The target is the HTH-type transcriptional regulator YqaF: MREWLKEIRISKNKTQAEVAESAGISANYYCYIETGARGKPLRQPTAKKIANVLGFDWTQFYKDDEPQKAR

The starting antibody Fv, numbered sequentially along each chain: VH: QVQLVQSGGEVKKPGASVKVSCKASGYTSTDVPLSWVRQAPGQGLEWMGWISPSRGVANYEQKFQGRVTMTTDTSTGTAYMELRSLTSDDTAVYYCARDPDPDDDDYYSEALGVWGQGTTVTVSS VL: DIQLTQSPDSLAVSLGERATINCKSSQSLLIKLEGKNNLAWYQQKPGQPPKLLIYWADKRESGVPDRFSGSGSGTDFTLTISSLQAEDVAVYYCQQQFDHPLTFGGGTKVDIK

Modelled complex:
Amino acid sequence: MREWLKEIRISKNKTQAEVAESAGISANYYCYIETGARGKPLRQPTAKKIANVLGFDWTQFYKDDEPQKAR
Amino acid sequence: QVQLVQSGGEVKKPGASVKVSCKASGYTSTDVPLSWVRQAPGQGLEWMGWISPSRGVANYEQKFQGRVTMTTDTSTGTAYMELRSLTSDDTAVYYCARDPDPDDDDYYSEALGVWGQGTTVTVSS
Amino acid sequence: DIQLTQSPDSLAVSLGERATINCKSSQSLLIKLEGKNNLAWYQQKPGQPPKLLIYWADKRESGVPDRFSGSGSGTDFTLTISSLQAEDVAVYYCQQQFDHPLTFGGGTKVDIK
Repeated sequence: MREWLKEIRISKNKTQAEVAESAGISANYYCYIETGARGKPLRQPTAKKIANVLGFDWTQFYKDDEPQKAR
Repeated sequence: QVQLVQSGGEVKKPGASVKVSCKASGYTSTDVPLSWVRQAPGQGLEWMGWISPSRGVANYEQKFQGRVTMTTDTSTGTAYMELRSLTSDDTAVYYCARDPDPDDDDYYSEALGVWGQGTTVTVSS
Repeated sequence: DIQLTQSPDSLAVSLGERATINCKSSQSLLIKLEGKNNLAWYQQKPGQPPKLLIYWADKRESGVPDRFSGSGSGTDFTLTISSLQAEDVAVYYCQQQFDHPLTFGGGTKVDIK
């Protein structure tokens, strides 16, 4: 579960569908990314598009394997 | 190689609940979402939701919100779908289904390549 | 919600002839980043679960005969059976996995004329 990603999206007042549309991916796939429902590493083109839409550093997706929530 | 085996058919009265199991066997990734799909007699296919077996996170179709609970037991590789407050409109064959293998880098289609055999639930007064 | 409208509801085709099934989506299924359409086709015979035929709108699943092909982009999609065989008598469904709920088309019944 990428709670940090959900929090950023909600803070920008955007729906999952709006972020997905702007990133050029399906809304279903964005939901999988945000929840972590798929375990595959996120492809860099996708990570960069989402990060650009939401205004954060795309490398956030690839931080260590520990939860990020305590920040 | 991946096989999905579901629990047997059930007959229920209106107002009861049903819990259908779906056990995965063979090589499989626990990171692949499992969908539940139902089909009323003579009708088309209706998507109910999905669950991530490894995360326990579920997404339900709005019409089932509040009546459905999807869970997993990762120790046994078994998923469950519970539907509460049954009516005759819930009479259907219930399927679990998923993407067969996540090792293809281009499989983002999320197409349902592996299906359970189906579980018939009959709700009669 | 994304609605998928299949046409026709049923068709009868002579053995060896071409069968054509259409699926129209209420919104585009094109994944712009990938250049692919998130639409699948399934075959279902009586008493059996659905069987995946086509994903990404035009990619044949392993083990599916070459006579099955998918085409289309955006909102308009087609499943073609180039030379109908007796074992192809079934109901065919399209499904989108672009956005929740992950809807199916209403189905197209294919029979032998």

All structures here are computed rather than measured, so every effect on binding is a prediction.

What comes of replacing heavy-chain V to I at position 57 and P to Y at 102, plus light-chain L to K at 33? The valine touches target T35, the proline grazes target R38 and K40, and the leucine nestles against target G24, I25, T46 and K49.

Result: Predicted affinity decreases sharply, and no reliable pose emerges. Lysine may be repelled by target K49, though no replacement is isolated.

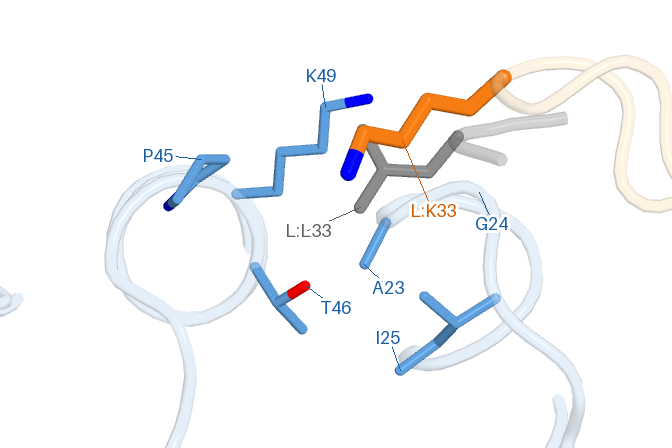
Light-chain L to K at position 33 near target G24, I25 and K49, with the old side chain gray, the new orange and target residues blue. Here and below, any dashes link polar atoms that lie close in one sampled model; the text goes by what most predictions agree on, which may be fewer bonds.

What about heavy-chain Y to T at position 107, with light-chain K to N at 32 and F to N at 98? The tyrosine has no lasting contact. The lysine's backbone bonds to target G24, while the phenylalanine rests on target S26 and pairs backbones with A27 and N28.

Result: Computed binding goes far down. The pose is uncertain, but losing the phenylalanine ring may loosen that pairing.

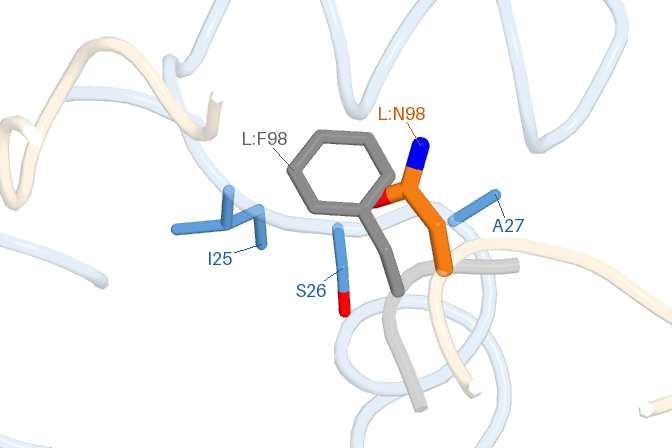
Light-chain F to N at position 98, beside target I25, S26 and A27.

How do heavy-chain S to K at position 54 and P to Y at 102 fare with light-chain H to Q at 100? Only the histidine makes substantial contact, hydrogen-bonding to target N28 and leaning on N28 and C31.

Result: Predicted binding is improved, making this the running best. Glutamine keeps the hydrogen bond, neither new heavy-chain residue makes steady contact, and heavy-chain E110 loses its salt bridge to target R38. The contacts don't explain the gain.

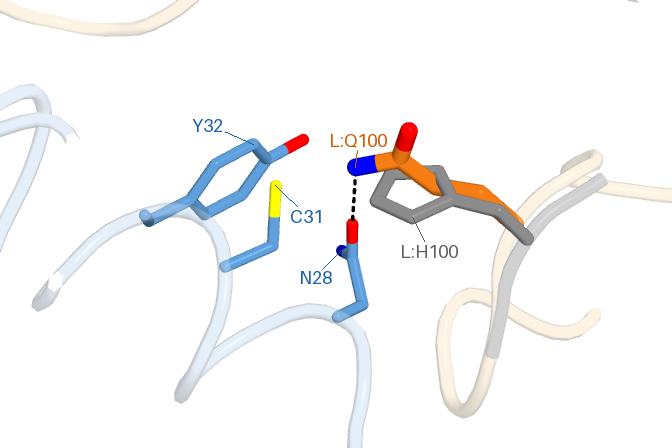
Light-chain H to Q at position 100, beside target N28 and C31.

What follows from heavy-chain E to D at position 110, with light-chain K to N at 32 and L to R at 33? The glutamate skims target S26 and Y29. Both light-chain residues bond to the target G24 backbone, and the lysine also pairs with target E21.

Result: The set is predicted to impair binding. Aspartate restores the salt bridge to target R38, but both light-chain positions disengage, which probably costs more.

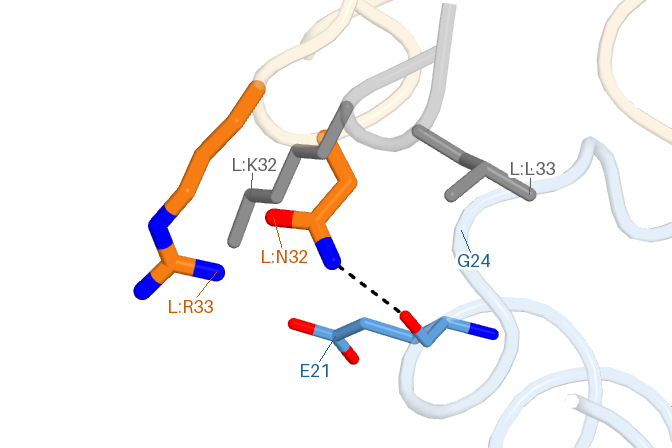
Light-chain K to N at position 32 and L to R at 33, with target E21 and G24.

What happens with heavy-chain R to Y at position 55, plus light-chain Q to G at 97 and L to G at 102? The arginine hydrogen-bonds to target G36, the glutamine's backbone bonds to target N28, and the leucine brushes target N28 and Y32.

Result: This is a much poorer predicted binder, without a dependable pose. Two glycines may make the loop facing target N28 too flexible.

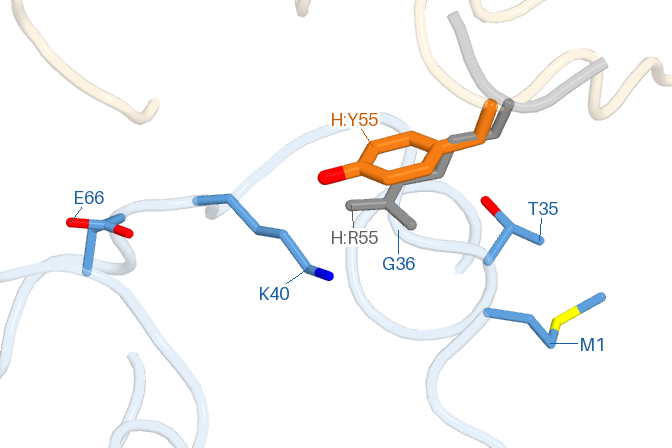
Heavy-chain R to Y at position 55, near target G36 and K40.

Do heavy-chain S to N at position 52 and light-chain D to L at 99 matter? The serine just reaches target A37, and the aspartate sits against target A27.

Result: Predicted binding is essentially unchanged, so the running best stays. Asparagine hydrogen-bonds to the target A37 backbone while leucine eases off target A27, perhaps an even trade.

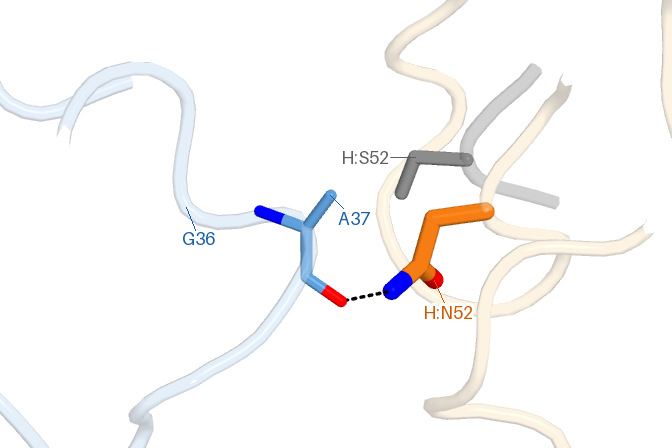
Heavy-chain S to N at position 52, beside target G36 and A37.

What about light-chain L to K at position 33 with Q to H at 100? The leucine lies against target G24, I25, T46 and K49, and the glutamine bonds to target N28.

Result: Predicted affinity decreases steeply, and the pose is unresolved. Histidine allowed a defined interface in the starting design, so suspicion falls mainly on lysine.

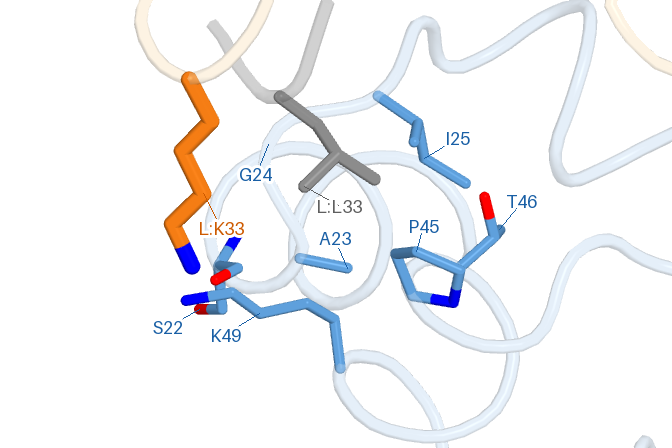
Light-chain L to K at position 33, overlaid on the earlier pose near target G24 and K49.

Where do heavy-chain R to W at position 55 and N to D at 59 lead, alongside light-chain L to Y at 102? The arginine bonds to target G36 near the like-charged K40. The asparagine grazes target C31, and the leucine target N28 and Y32.

Result: Computed binding goes down heavily. Yet tryptophan touches target M1 and bonds to T35, while tyrosine bonds to target N28 and Y32. These added contacts leave the loss unexplained.

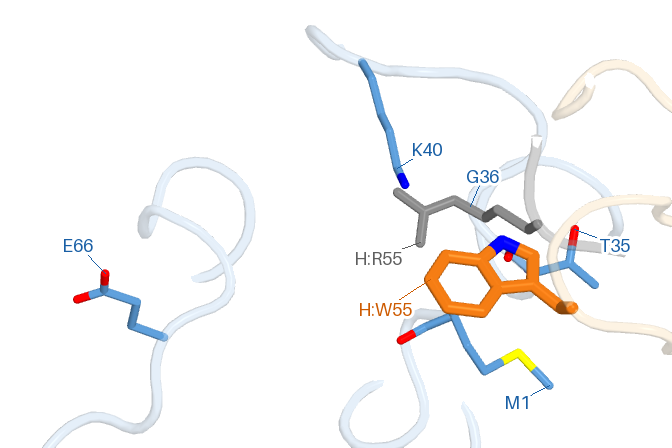
Heavy-chain R to W at position 55, near target M1, T35 and G36.

What do heavy-chain P to G at position 100 and L to F at 112 do? Both lie in the third heavy-chain binding loop, without steady target contact.

Result: Predicted affinity increases, and both replacements join the running best. Neither new residue engages the target, so the effect may come through loop shape or internal packing.

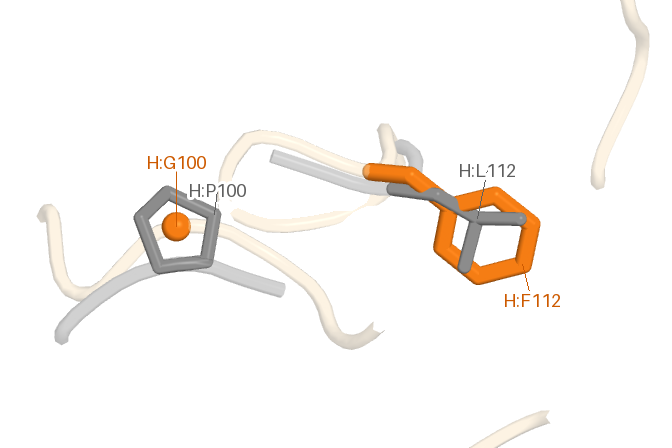
Heavy-chain P to G at position 100 and L to F at 112.

How does heavy-chain K to S at position 54 combine with light-chain L to K at 33 and Q to H at 100? The old lysine has no steady partner, the leucine covers target G24, I25, T46 and K49, and the glutamine bonds to target N28.

Result: Predicted binding is greatly reduced. The pose shifts, with the new lysine bonding to target S22, while light-chain K32 loses its bond to target G24. A positive charge at position 33 seems ill-suited to this patch.

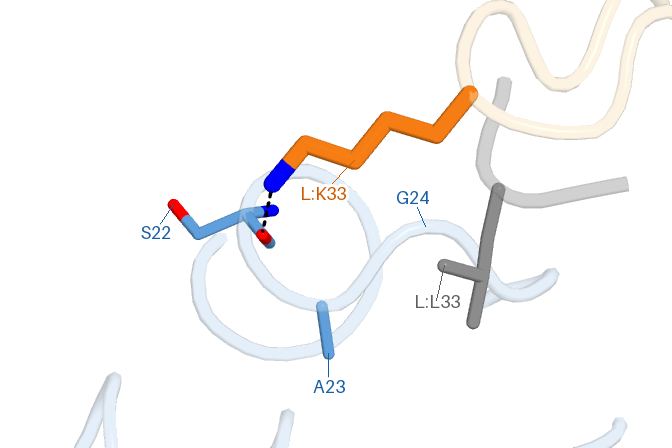
Light-chain L to K at position 33, with target S22, A23 and G24.

And heavy-chain P to V at position 33, with light-chain L to V at 102? The proline presses on target Y32 and R38, and the leucine lightly meets target N28 and Y32.

Result: The pair is predicted to impair binding. The heavy-chain valine keeps proline's partners, while the light-chain valine falls out of contact, hinting that leucine's length is useful.

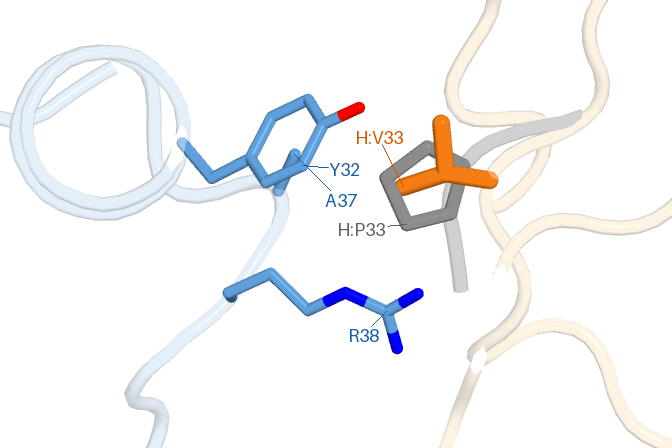
Heavy-chain P to V at position 33, beside target Y32 and R38.

What of heavy-chain E to L at position 110, with light-chain F to L at 98 and Q to I at 100? The glutamate skims target S26 and Y29, the phenylalanine lines target S26 through N28, and the glutamine bonds to target N28.

Result: Computed binding goes down sharply, leaving no trustworthy pose. Isoleucine's side chain cannot hydrogen-bond, which may contribute.

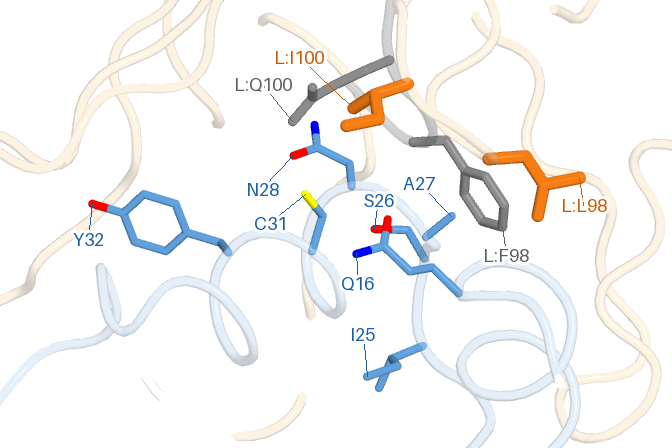
Light-chain F to L at position 98 and Q to I at 100, near target S26 and N28.

How do heavy-chain V to Y at position 32 and P to V at 33 fare with light-chain N to V at 38? The old valine grazes target R38, the proline meets target Y32 and R38, and the asparagine has no lasting contact.

Result: This is a better predicted binder and becomes the running best. The tyrosine lies against target K40, heavy-chain V33 meets target Y32 and A37, and light-chain V38 brushes target S26. In a shifted pose, heavy-chain T30 and D31 gain backbone bonds along target G39 and K40. These plausibly outweigh the light-chain bonds lost at target G24, though no single replacement can claim credit.

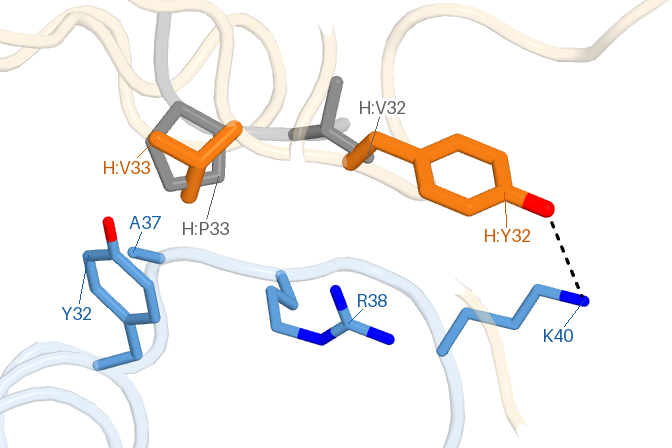
Heavy-chain V to Y at position 32 and P to V at 33, with target Y32, A37, R38 and K40.

What comes of heavy-chain D to N at position 99 and light-chain L to Y at 102? The aspartate forms a salt bridge with target R38, and the leucine just reaches target N28 and Y32.

Result: Predicted affinity decreases greatly, with no convincing pose. Removing the charge, crowding in a tyrosine, or both could be responsible.

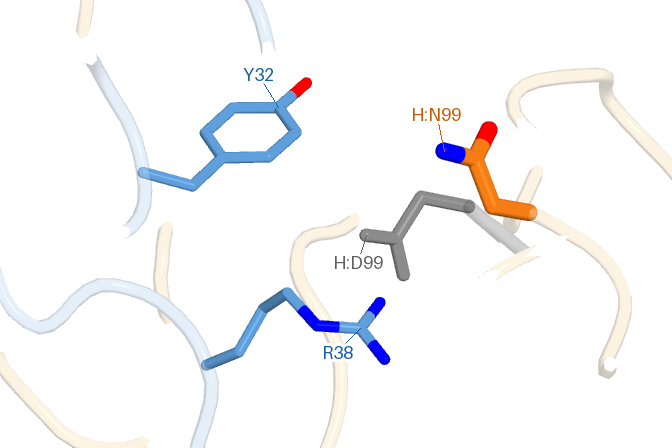
Heavy-chain D to N at position 99, overlaid on the earlier pose near target Y32 and R38.

What about heavy-chain V to P at position 33 and light-chain Q to P at 100? The valine contacts target Y32 and A37, and the glutamine bonds to target N28.

Result: Predicted binding is much reduced. Both prolines touch the target, but the glutamine's hydrogen bond disappears, as do heavy-chain bonds to target R38, K40 and P41. Proline's rigidity may distort the loops.

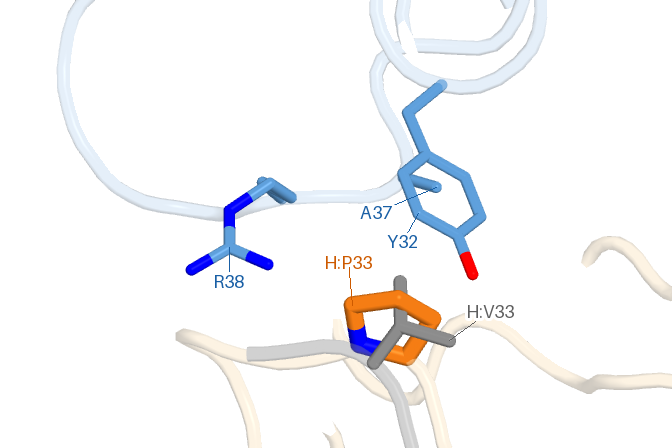
Heavy-chain V to P at position 33, beside target Y32, A37 and R38.

What happens with heavy-chain D to S at position 106 and Y to S at 108, plus light-chain I to L at 31? The aspartate touches target R43, the tyrosine target Y29 and R38, and the isoleucine target G24 through S26.

Result: Computed binding holds about level, and the running best stands. Leucine retains target I25 and S26, while the serines shed most contact and heavy-chain Y102 loses its hydrogen bonds to the target. Those interactions appear dispensable.

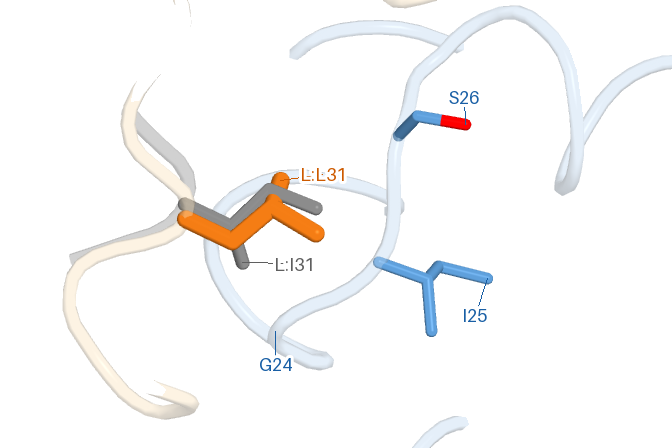
Light-chain I to L at position 31, beside target G24, I25 and S26.

Where do heavy-chain R to K at position 55 and Y to R at 107 lead? The arginine rests on target G36, and the tyrosine has no steady partner.

Result: Predicted affinity is about the same, and neither replacement is kept. Lysine still meets target G36 and position 107 stays unengaged, which probably explains the tolerance.

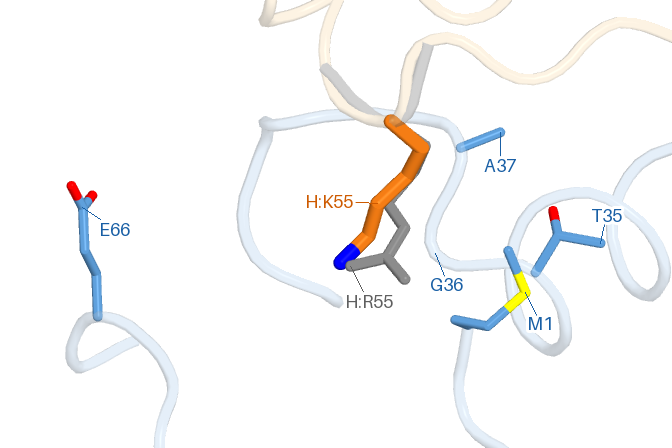
Heavy-chain R to K at position 55, near target T35 and G36.

The overall best comes from the thirteenth trial and includes the replacements from the third and ninth. It has a confidently modelled interface and is a far better predicted binder than the start: VH: QVQLVQSGGEVKKPGASVKVSCKASGYTSTDYVLSWVRQAPGQGLEWMGWISPKRGVANYEQKFQGRVTMTTDTSTGTAYMELRSLTSDDTAVYYCARDGDYDDDDYYSEAFGVWGQGTTVTVSS VL: DIQLTQSPDSLAVSLGERATINCKSSQSLLIKLEGKNVLAWYQQKPGQPPKLLIYWADKRESGVPDRFSGSGSGTDFTLTISSLQAEDVAVYYCQQQFDQPLTFGGGTKVDIK

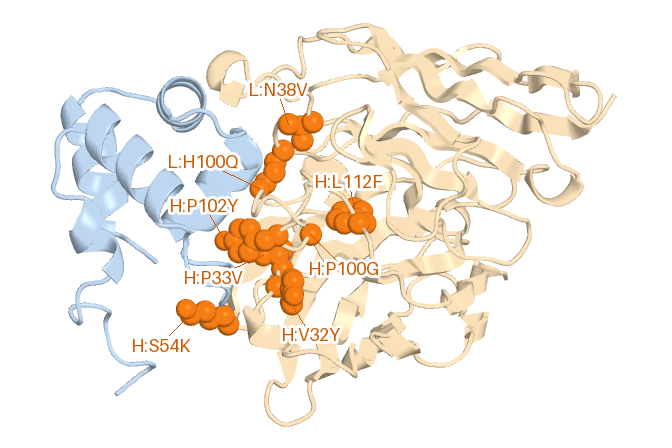
The final complex, with the target pale blue, the binder pale orange and changed side chains as orange spheres.

Against this target, the predictions favor a grip on two stretches. Along target G36 to K40, they favor acidic heavy-chain D99 and D101 facing target R38 and K40, and backbone bonds from heavy-chain T30 and D31. Aromatic heavy-chain Y32 and W50 and compact V33 supply the packing, while heavy-chain G100 and F112, tested only together, may help shape their loop.

Along target S22 to N28, the predictions favor hydrophobic light-chain I31 and L33, aromatic F98, and a hydrogen-bonding glutamine at light-chain 100. They disfavor designs with a positive charge at light-chain 33, a nonpolar residue at light-chain 100, glycine, valine or tyrosine in place of light-chain L102, or a neutralized heavy-chain 99. Each of those warnings is inferred from replacements made in combination.